# Nanobody design against a Clostridium autolysin

A tryptophan on one strand of the target, a Clostridium autolysin, lay among side chains from CDR1 and CDR2 of the starting nanobody. Every structure and binding effect described here was predicted by computation, and none was measured.

Target sequence: MITGWKSINKKWYFFDEEGNKKSGWIQDGTTWYYLDDSGVMKNGLIKDGEASYFTNVNGAIQTGWIKYGENLYYANLNGVVQTGLVNIDGQPYTFSESGQLMNESTLPIKEAFISNLNTNLN

Starting nanobody: EVQLVESGGGLVQAGGSLRLSCAASGFTGGIGIAYWYRQAPGKEREWVAAIMFFGRTDYADSVKGRFTISRDNSKNTVYLQMNSLKPEDTAVYYCNVESQDSGGYVYDYWGQGTQVTVSS

Co-folded model of the target and the binder:
């Protein structure tokens, strides 16, 4: 009987204590992961119903400012990607319906700030 | 530039132990998921072990109970402790890691390998 995490051809799956392959959101320790309908752990942009989320290369949910491709996103403390007009640290920002920051000119656009957004793998 | 350097290989008698290391440099966010693979002469490369960032692991059946993968995230280093070695464990062992670039895309990287030879 397989339990816990299993890696097959670099795809990760999770089996509960009864040997059932899980899908959807699971929590292992303090970390939340998302498994698609086939049970495969996902990273990157995840759309789950009306909400979107980001997970890193380890599958862990992300919060705060997120760089993905050429775009910036913001996820609240529950990991939900924000859209529309959002106040962050006292400053207003406008995000598209897909979560992309629309008015980057309101950020201090420094290479160091952007570079550091993807260094948190915890 | 991203680099992975394996070390710790060598010649050992059957029943012995070796500890392999894979030191990573140039990774902005550190090592994501890490793997060990091995390739014996004339054979295809085969997976040996995997470790997630938070320490969850998985092993090929042929090494379960004998090999232990571990990592030290503060040193960006992955290890493979190999105990109860058998002649069939003779191979070049490769470190393979998945990590994110500055744009959030996941890439995998390979080391050059380290030779392990187990004499009967």
């Amino acid at each position: 009987m397989i339990t816990g995490w299993k890696s097959i051809n670099k795809k990760w799956y999770f089996f509960d204590e009864e040997g059932n392959k899980k899908s959807g959101w699971i929590q292992d320790g303090t970390t939340w992961y998302y498994l698609d309908d086939s049970g495969v752990m996902k990273n990157g942009l995840i759309k789950d119903g009306e909400a979107s989320y980001f997970t890193n290369v380890n599958g862990a949910i992300q919060t705060g400012w997120i760089k993905y491709g050429e775009n910036l996103y913001y996820a609240n403390l529950n990991g939900v990607v924000q859209t529309g007009l959002v106040n962050i640290d006292g400053q207003p920002y406008t995000f598209s319906e897909s979560g992309q920051l629309m008015n980057e000119s309101t950020l201090p656009i420094k290479e160091a700030f952007i570079s550091n957004l993807n260094t948190n793998l915890n | 530039e991203v680099q992975l350097v394996e070390s710790g290989g060598g010649l050992v008698q059957a029943g012995g132990s070796l500890r392999l290391s894979c030191a990573a440099s140039g990774f902005t966010g550190g090592i994501g998921i890490a793997y060990w693979y091995r390739q014996a002469p004339g054979k295809e490369r085969e997976w040996v072990a995997a470790i997630m960032f938070f320490g969850r692991t998985d092993y090929a059946d042929s090494v379960k109970g004998r090999f232990t993968i571990s990592r030290d995230n503060s040193k960006n280093t992955v290890y493979l402790q190999m105990n109860s070695l058998k002649p069939e464990d003779t191979a070049v062992y490769y470190c393979n890691v998945e990590s994110q670039d500055s744009g959030g895309y996941v890439y995998d990287y390979w080391g050059q390998g380290t030779q392990v030879t187990v004499s009967s």

Numbering is sequential along each chain and follows no antibody scheme. The tryptophan, target W12, touched binder I33, A50 and M52 and formed a hydrogen bond with binder Y35. Nearby, target K10 met binder Y35, Y37, N96 and D108, while CDR3 also reached the target loops carrying V57 and G69. Each round made replacements in the parent, the best binder up to that point.

Round 1. G30W+I31W+F54L+D58L altered CDR1 and CDR2. Binder G30 and I31 had grazed target L121, F54 had rested on target N122, and D58 had formed a salt bridge with target K6 and a hydrogen bond to the S7 backbone. The variant ranked far worse than the parent and had no reliable pose. Losing the aspartate's polar bonds and adding bulky tryptophans were both plausible causes.

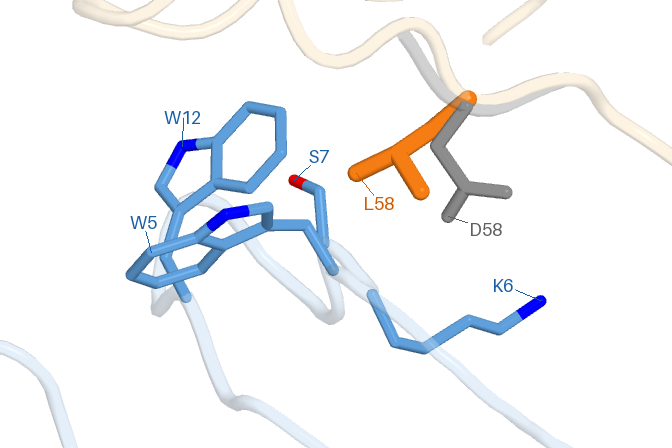
D58L, overlaid on the parent's pose, with the old side chain gray, the new one orange and target W5, K6, S7 and W12 blue. The close-ups each come from a single predicted structure, whose polar contacts are dashed; the discussion ignores those that don't recur across predictions.

Round 2. D101N neutralized a CDR3 aspartate that had only brushed target N118. Computed binding went down. The asparagine made the same marginal contact, and binder Q100 gained packing against target L117, so the contacts did not explain the decline.

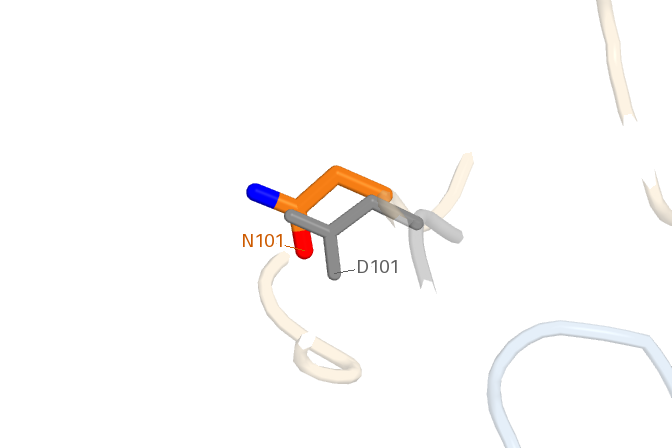
D101N, with no target residue near enough to be drawn.

Round 3. In I33T+A50F+T57Q+S99R, binder I33 and A50 had both lain against target W12, with I33 also meeting target N58. Binder T57 and S99 had skimmed target W5 and V57, respectively. The combination underperformed badly in silico, and its placement on the target was uncertain. A phenyl ring in place of alanine's methyl may have crowded W12, although no replacement was tested alone.

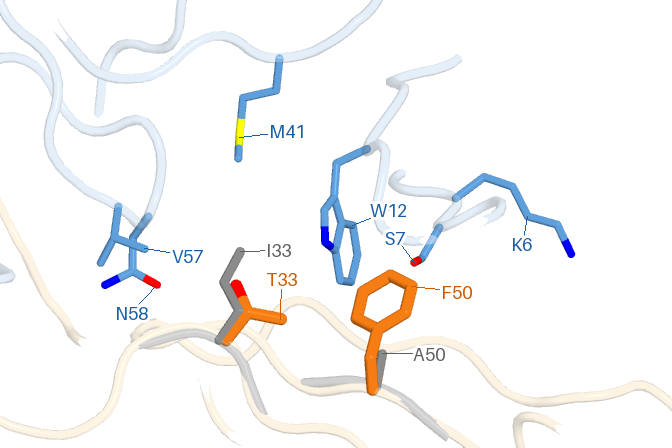
I33T+A50F, overlaid on the parent's pose, near target W12, M41, V57 and N58.

Round 4. G32A added a methyl group to a CDR1 glycine in light contact with target V57, N58 and L121. It was predicted to weaken binding. No dependable pose emerged, but the loop may have needed either the small size of glycine or the backbone angles it allows.

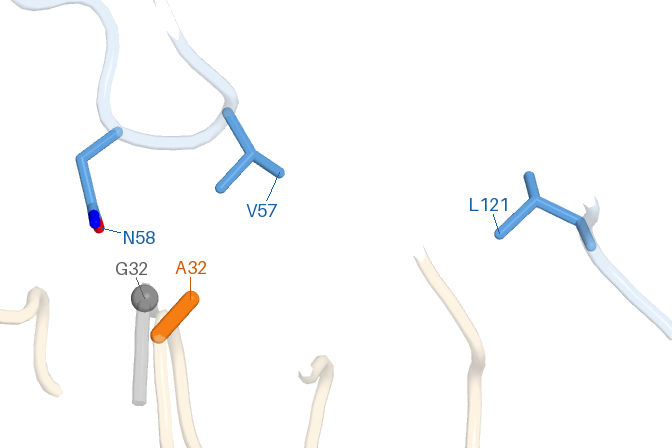
G32A beside target V57, N58 and L121.

Round 5. G30F+N96D+G104F+D108T changed two partners of target K10: N96 had hydrogen-bonded to it and D108 had formed a salt bridge. Binder G30 had grazed target L121, and G104 had grazed target K67, Y68 and N118. Computed binding fell steeply, leaving no trustworthy pose. Rearranged charges around the lysine or aromatic rings at the glycine positions could have been responsible.

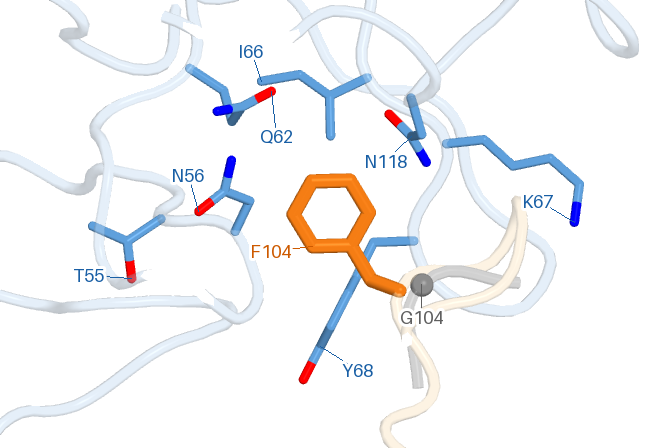
G104F among target N56, K67, Y68 and N118.

Round 6. F53L+G103P replaced a CDR2 ring that had rested on target N58 and L121, and a CDR3 glycine whose backbone had hydrogen-bonded to that of target G69. The pair ranked much worse and could not be placed with confidence. Proline restricts the backbone and lacks an amide hydrogen, so it may have disrupted that pairing, though losing the ring could also have mattered.

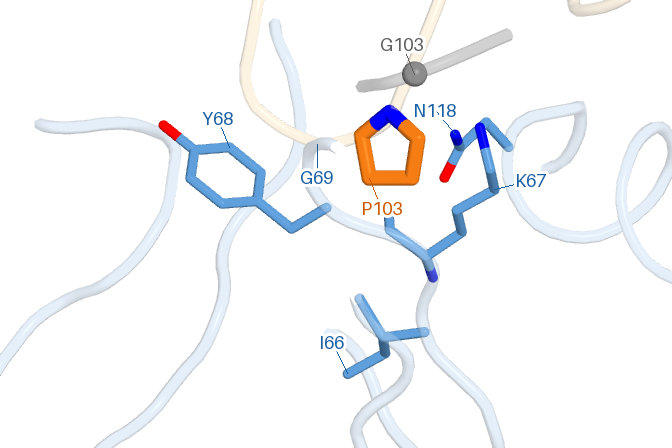
G103P, overlaid on the parent's pose, near target K67, Y68 and G69.

Round 7. G32P+I33V changed adjacent CDR1 residues. The glycine had sat close to target V57, N58 and L121, and the isoleucine against target W12 and N58. The replacements were predicted to be very harmful. With no reliable pose, a loop distorted by proline and the shorter reach of valine remained only possible explanations.

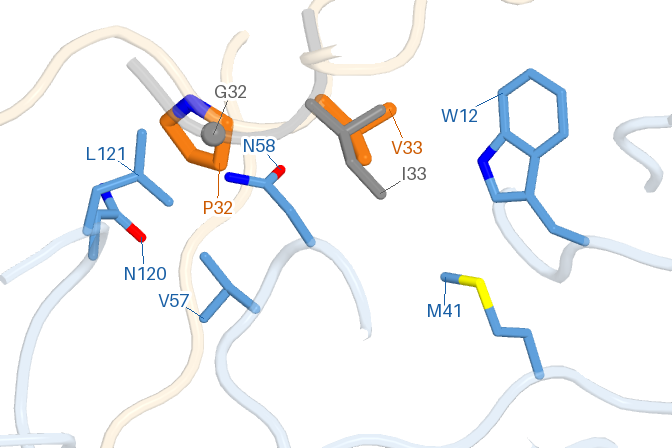
G32P+I33V with target W12, V57, N58 and L121.

Round 8. G29R put a long, positive side chain on a CDR1 glycine that had brushed target N118, T119 and L121. It outperformed the starting design in silico and became the parent. The arginine only grazed target K67, and binder S102 lost its backbone hydrogen bond to target N118. These contacts offered no clear reason for the gain.

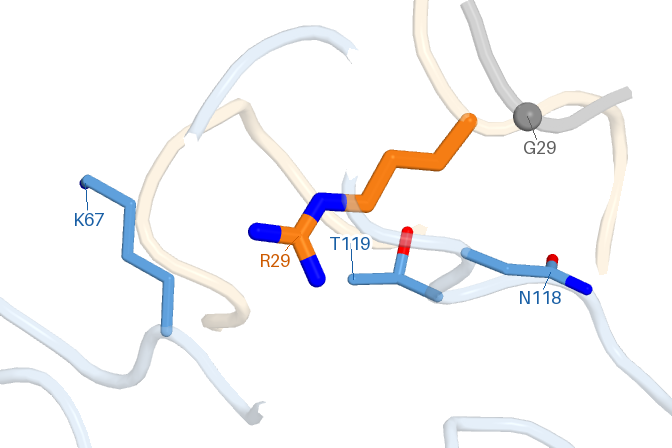
G29R near target K67, N118 and T119.

Round 9. T28A+S99T+Y105M+V106F mainly altered CDR3. In the parent, binder T28 had no consistent contact, S99 had skimmed target V57, Y105 had lain on target Y68 and G69, and V106 had packed only against target V57. Computed binding went up, and all four replacements were carried forward. F106 now spread across target N43, G44, N56, V57 and Y68. M105 kept the tyrosine's partners, T99 lightly touched target V57 and L121, and A28 stayed free. Elsewhere, binder F54 gained contact with target T31, M52 left target M41, and F53 lost a backbone hydrogen bond to target N58. The broader coverage by F106 was a likely contributor, but it was never isolated.

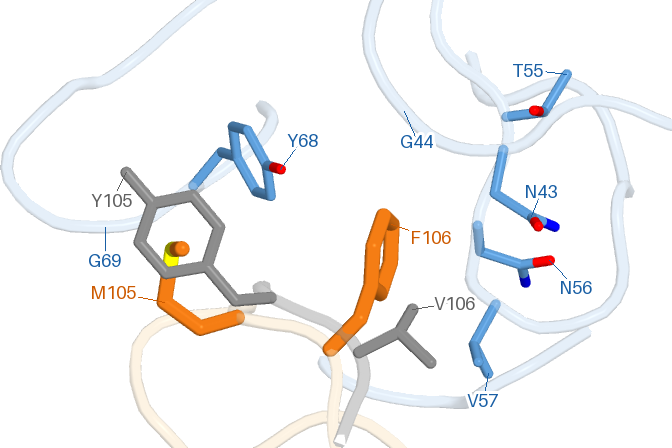
Y105M+V106F against target N43, G44, N56, V57, Y68 and G69.

Round 10. I33Y+S102G enlarged a residue that had packed against target W12 and N58 and bonded to N58 through its backbone. It also trimmed a serine that had brushed target K67. The variant ranked far below the parent, with no convincing pose. Tyrosine may have been too large for the space beside W12.

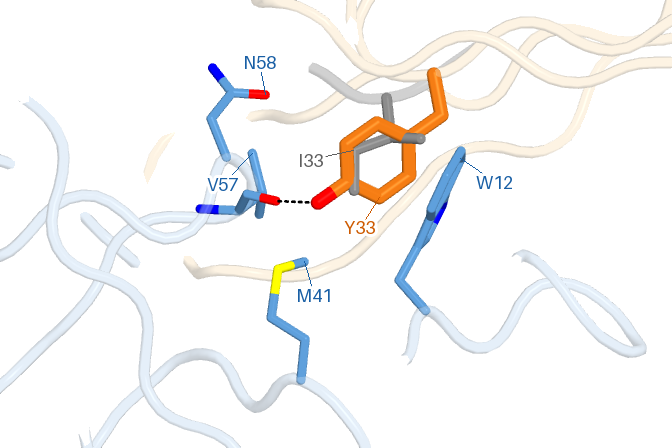
I33Y beside target W12, M41, V57 and N58.

Round 11. M52N+F54P changed two hydrophobic CDR2 residues. The methionine had touched target W5 and W12, and the phenylalanine target T31 and N122. The pair underperformed in silico. N52 kept W12 but lost W5, and P54 only grazed target Y33. Binder F53 traded packing on target N58 for a backbone hydrogen bond, and R29 gained a backbone bond with target L121. The new bonds apparently did not make up for the lost packing.

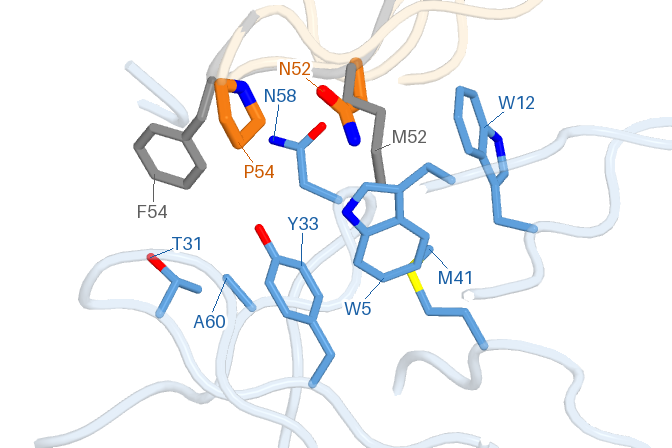
M52N+F54P with target W5, W12, T31 and Y33.

Round 12. G104A added a methyl group to a CDR3 glycine lying loosely against target K67 and Y68. Computed binding dropped sharply. The alanine made only faint contact with those residues and target N118, while neighboring binder M105 lost its packing on Y68. Binder R29 gained a hydrogen bond to the N118 backbone, and M52 regained target M41. Glycine may have permitted the loop shape that held M105 against Y68.

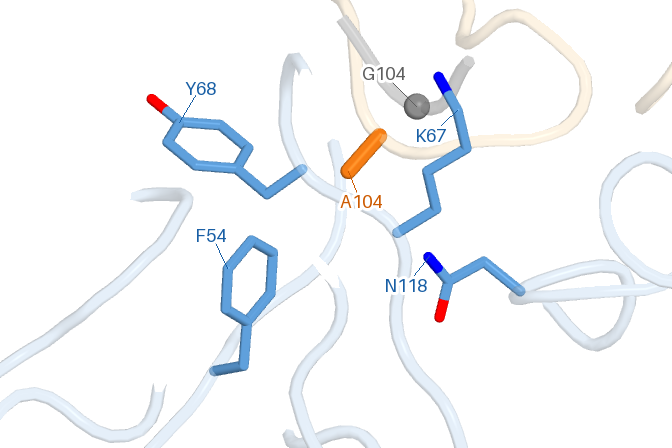
G104A near target F54, K67, Y68 and N118.

Round 13. Y35F+F54L+R56Y+D108L involved several parts of the interface. Binder Y35 had leaned on target K10 and hydrogen-bonded to W12, and binder F54 had touched target T31 and N122. R56 and D108 had formed salt bridges with target D28 and K10, respectively. The set was predicted to weaken binding greatly and gave no reliable pose. Removing the hydroxyl and the charged partners together was a plausible cause.

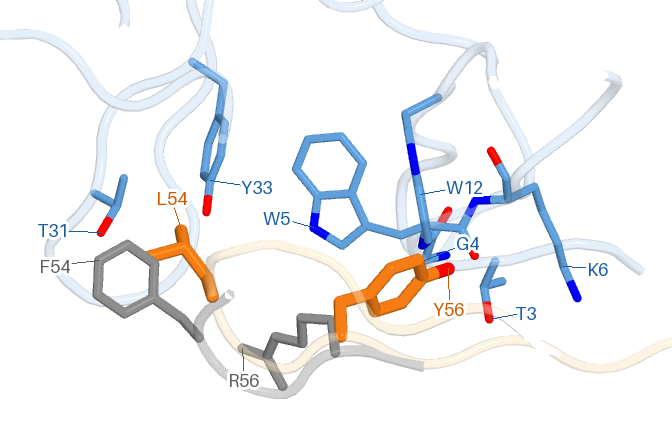
F54L+R56Y, overlaid on the parent's pose, near target W5, W12, T31 and Y33.

Round 14. F54H+E98D placed a polar ring where phenylalanine had met target T31 and N122, and shortened a glutamate that had scarcely contacted target K10 and V57. The variant ranked better and became the parent. H54 hydrogen-bonded to T31 and D98 formed a salt bridge with K10, while binder Y37 lost its contact with that lysine. Histidine offers ring nitrogens to a threonine hydroxyl, and aspartate seemed to position its charge better than glutamate. Either or both could have produced the gain.

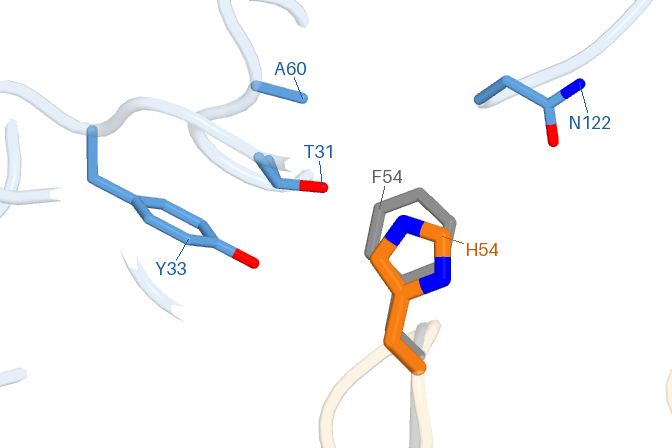
F54H with target T31, Y33, A60 and N122.

Round 15. D58G+T99D removed one aspartate and introduced another. Binder D58 had packed and paired its charge with target K6 and hydrogen-bonded to the S7 backbone, whereas T99 had only skimmed target V57 and L121. Computed binding went far down, and the pose became uncertain. As in round 1, losing D58 was a likely factor, though a charge beside two hydrophobic target residues could also have been costly.

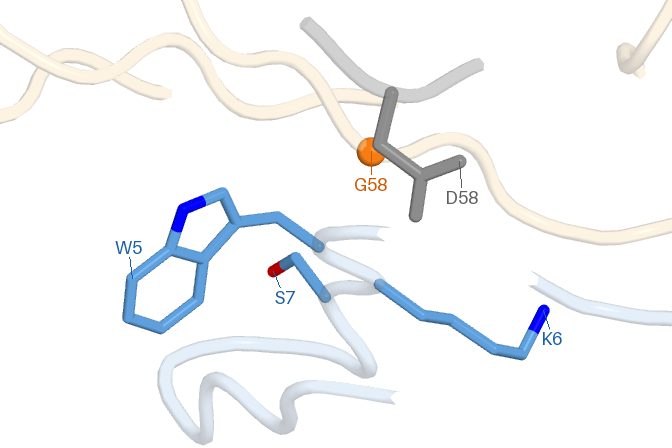
D58G beside target W5, K6 and S7.

Round 16. Y35H shortened the aromatic residue that had rested on target K10 and hydrogen-bonded to target W12. The replacement was predicted to be harmful. Histidine kept the packing but lost the hydrogen bond, which suggested that the reach of the tyrosine hydroxyl mattered.

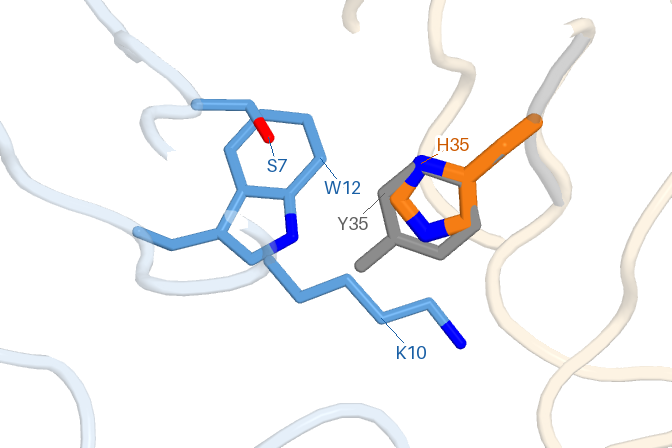
Y35H with target S7, K10 and W12.

Round 17. G32S gave a small polar side chain to the glycine that, in this parent, had brushed target N58 and L121. It underperformed by a wide margin in silico. The serine packed against target V57 and hydrogen-bonded to N58. However, binder I33 lost both its backbone bond and its packing with N58, and Q100 left target L121. R29 gained a bond to the target L117 backbone. Together with the alanine and proline variants, this suggested that a side chain here disturbed the fit of the surrounding loop.

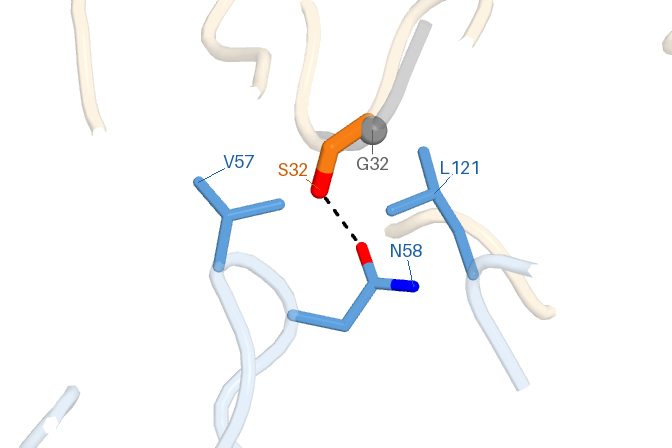
G32S next to target V57, N58 and L121.

The best design came from round 14 and carried T28A+G29R+F54H+E98D+S99T+Y105M+V106F. It ranked far better than the starting nanobody, and its interface was predicted with confidence.

Final nanobody: EVQLVESGGGLVQAGGSLRLSCAASGFARGIGIAYWYRQAPGKEREWVAAIMFHGRTDYADSVKGRFTISRDNSKNTVYLQMNSLKPEDTAVYYCNVDTQDSGGMFYDYWGQGTQVTVSS

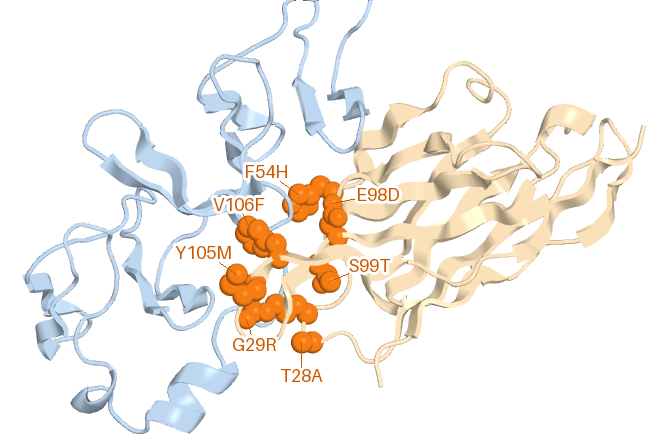
The final complex, with the target pale blue, the binder pale orange and side chains that differ from the start as orange spheres.

The predictions favored a close hydrophobic fit around target W12 and W5, supplied by binder I33, A50 and M52, with tyrosine at binder position 35 to hydrogen-bond to W12. Around this patch they favored complementary charges: binder D98 and D108, supported by N96, at target K10; binder D58 at target K6; and binder R56 at target D28.

On the target's loops, the preferred design laid the aromatic F106 over target N43, G44 and V57 and the adjoining target strand residues F54, N56 and Y68. Binder M105 covered target Y68 and G69, while F53 and Q100 met target L121. A polar ring at binder position 54 suited target T31. Much of this evidence came from combined replacements, whereas arginine at binder position 29 helped on its own. In the final model it bonded to the target N118 backbone and rested on L121, although its contacts varied between models.

The predictions disfavored adding side chains at binder G32 and G104, shortening Y35 to histidine and neutralizing D101. Combinations that put bulky rings beside target W12, introduced proline into the binding loops or removed salt bridges also ranked worse. New contacts did not guarantee better computed binding, particularly when a neighboring residue lost its own.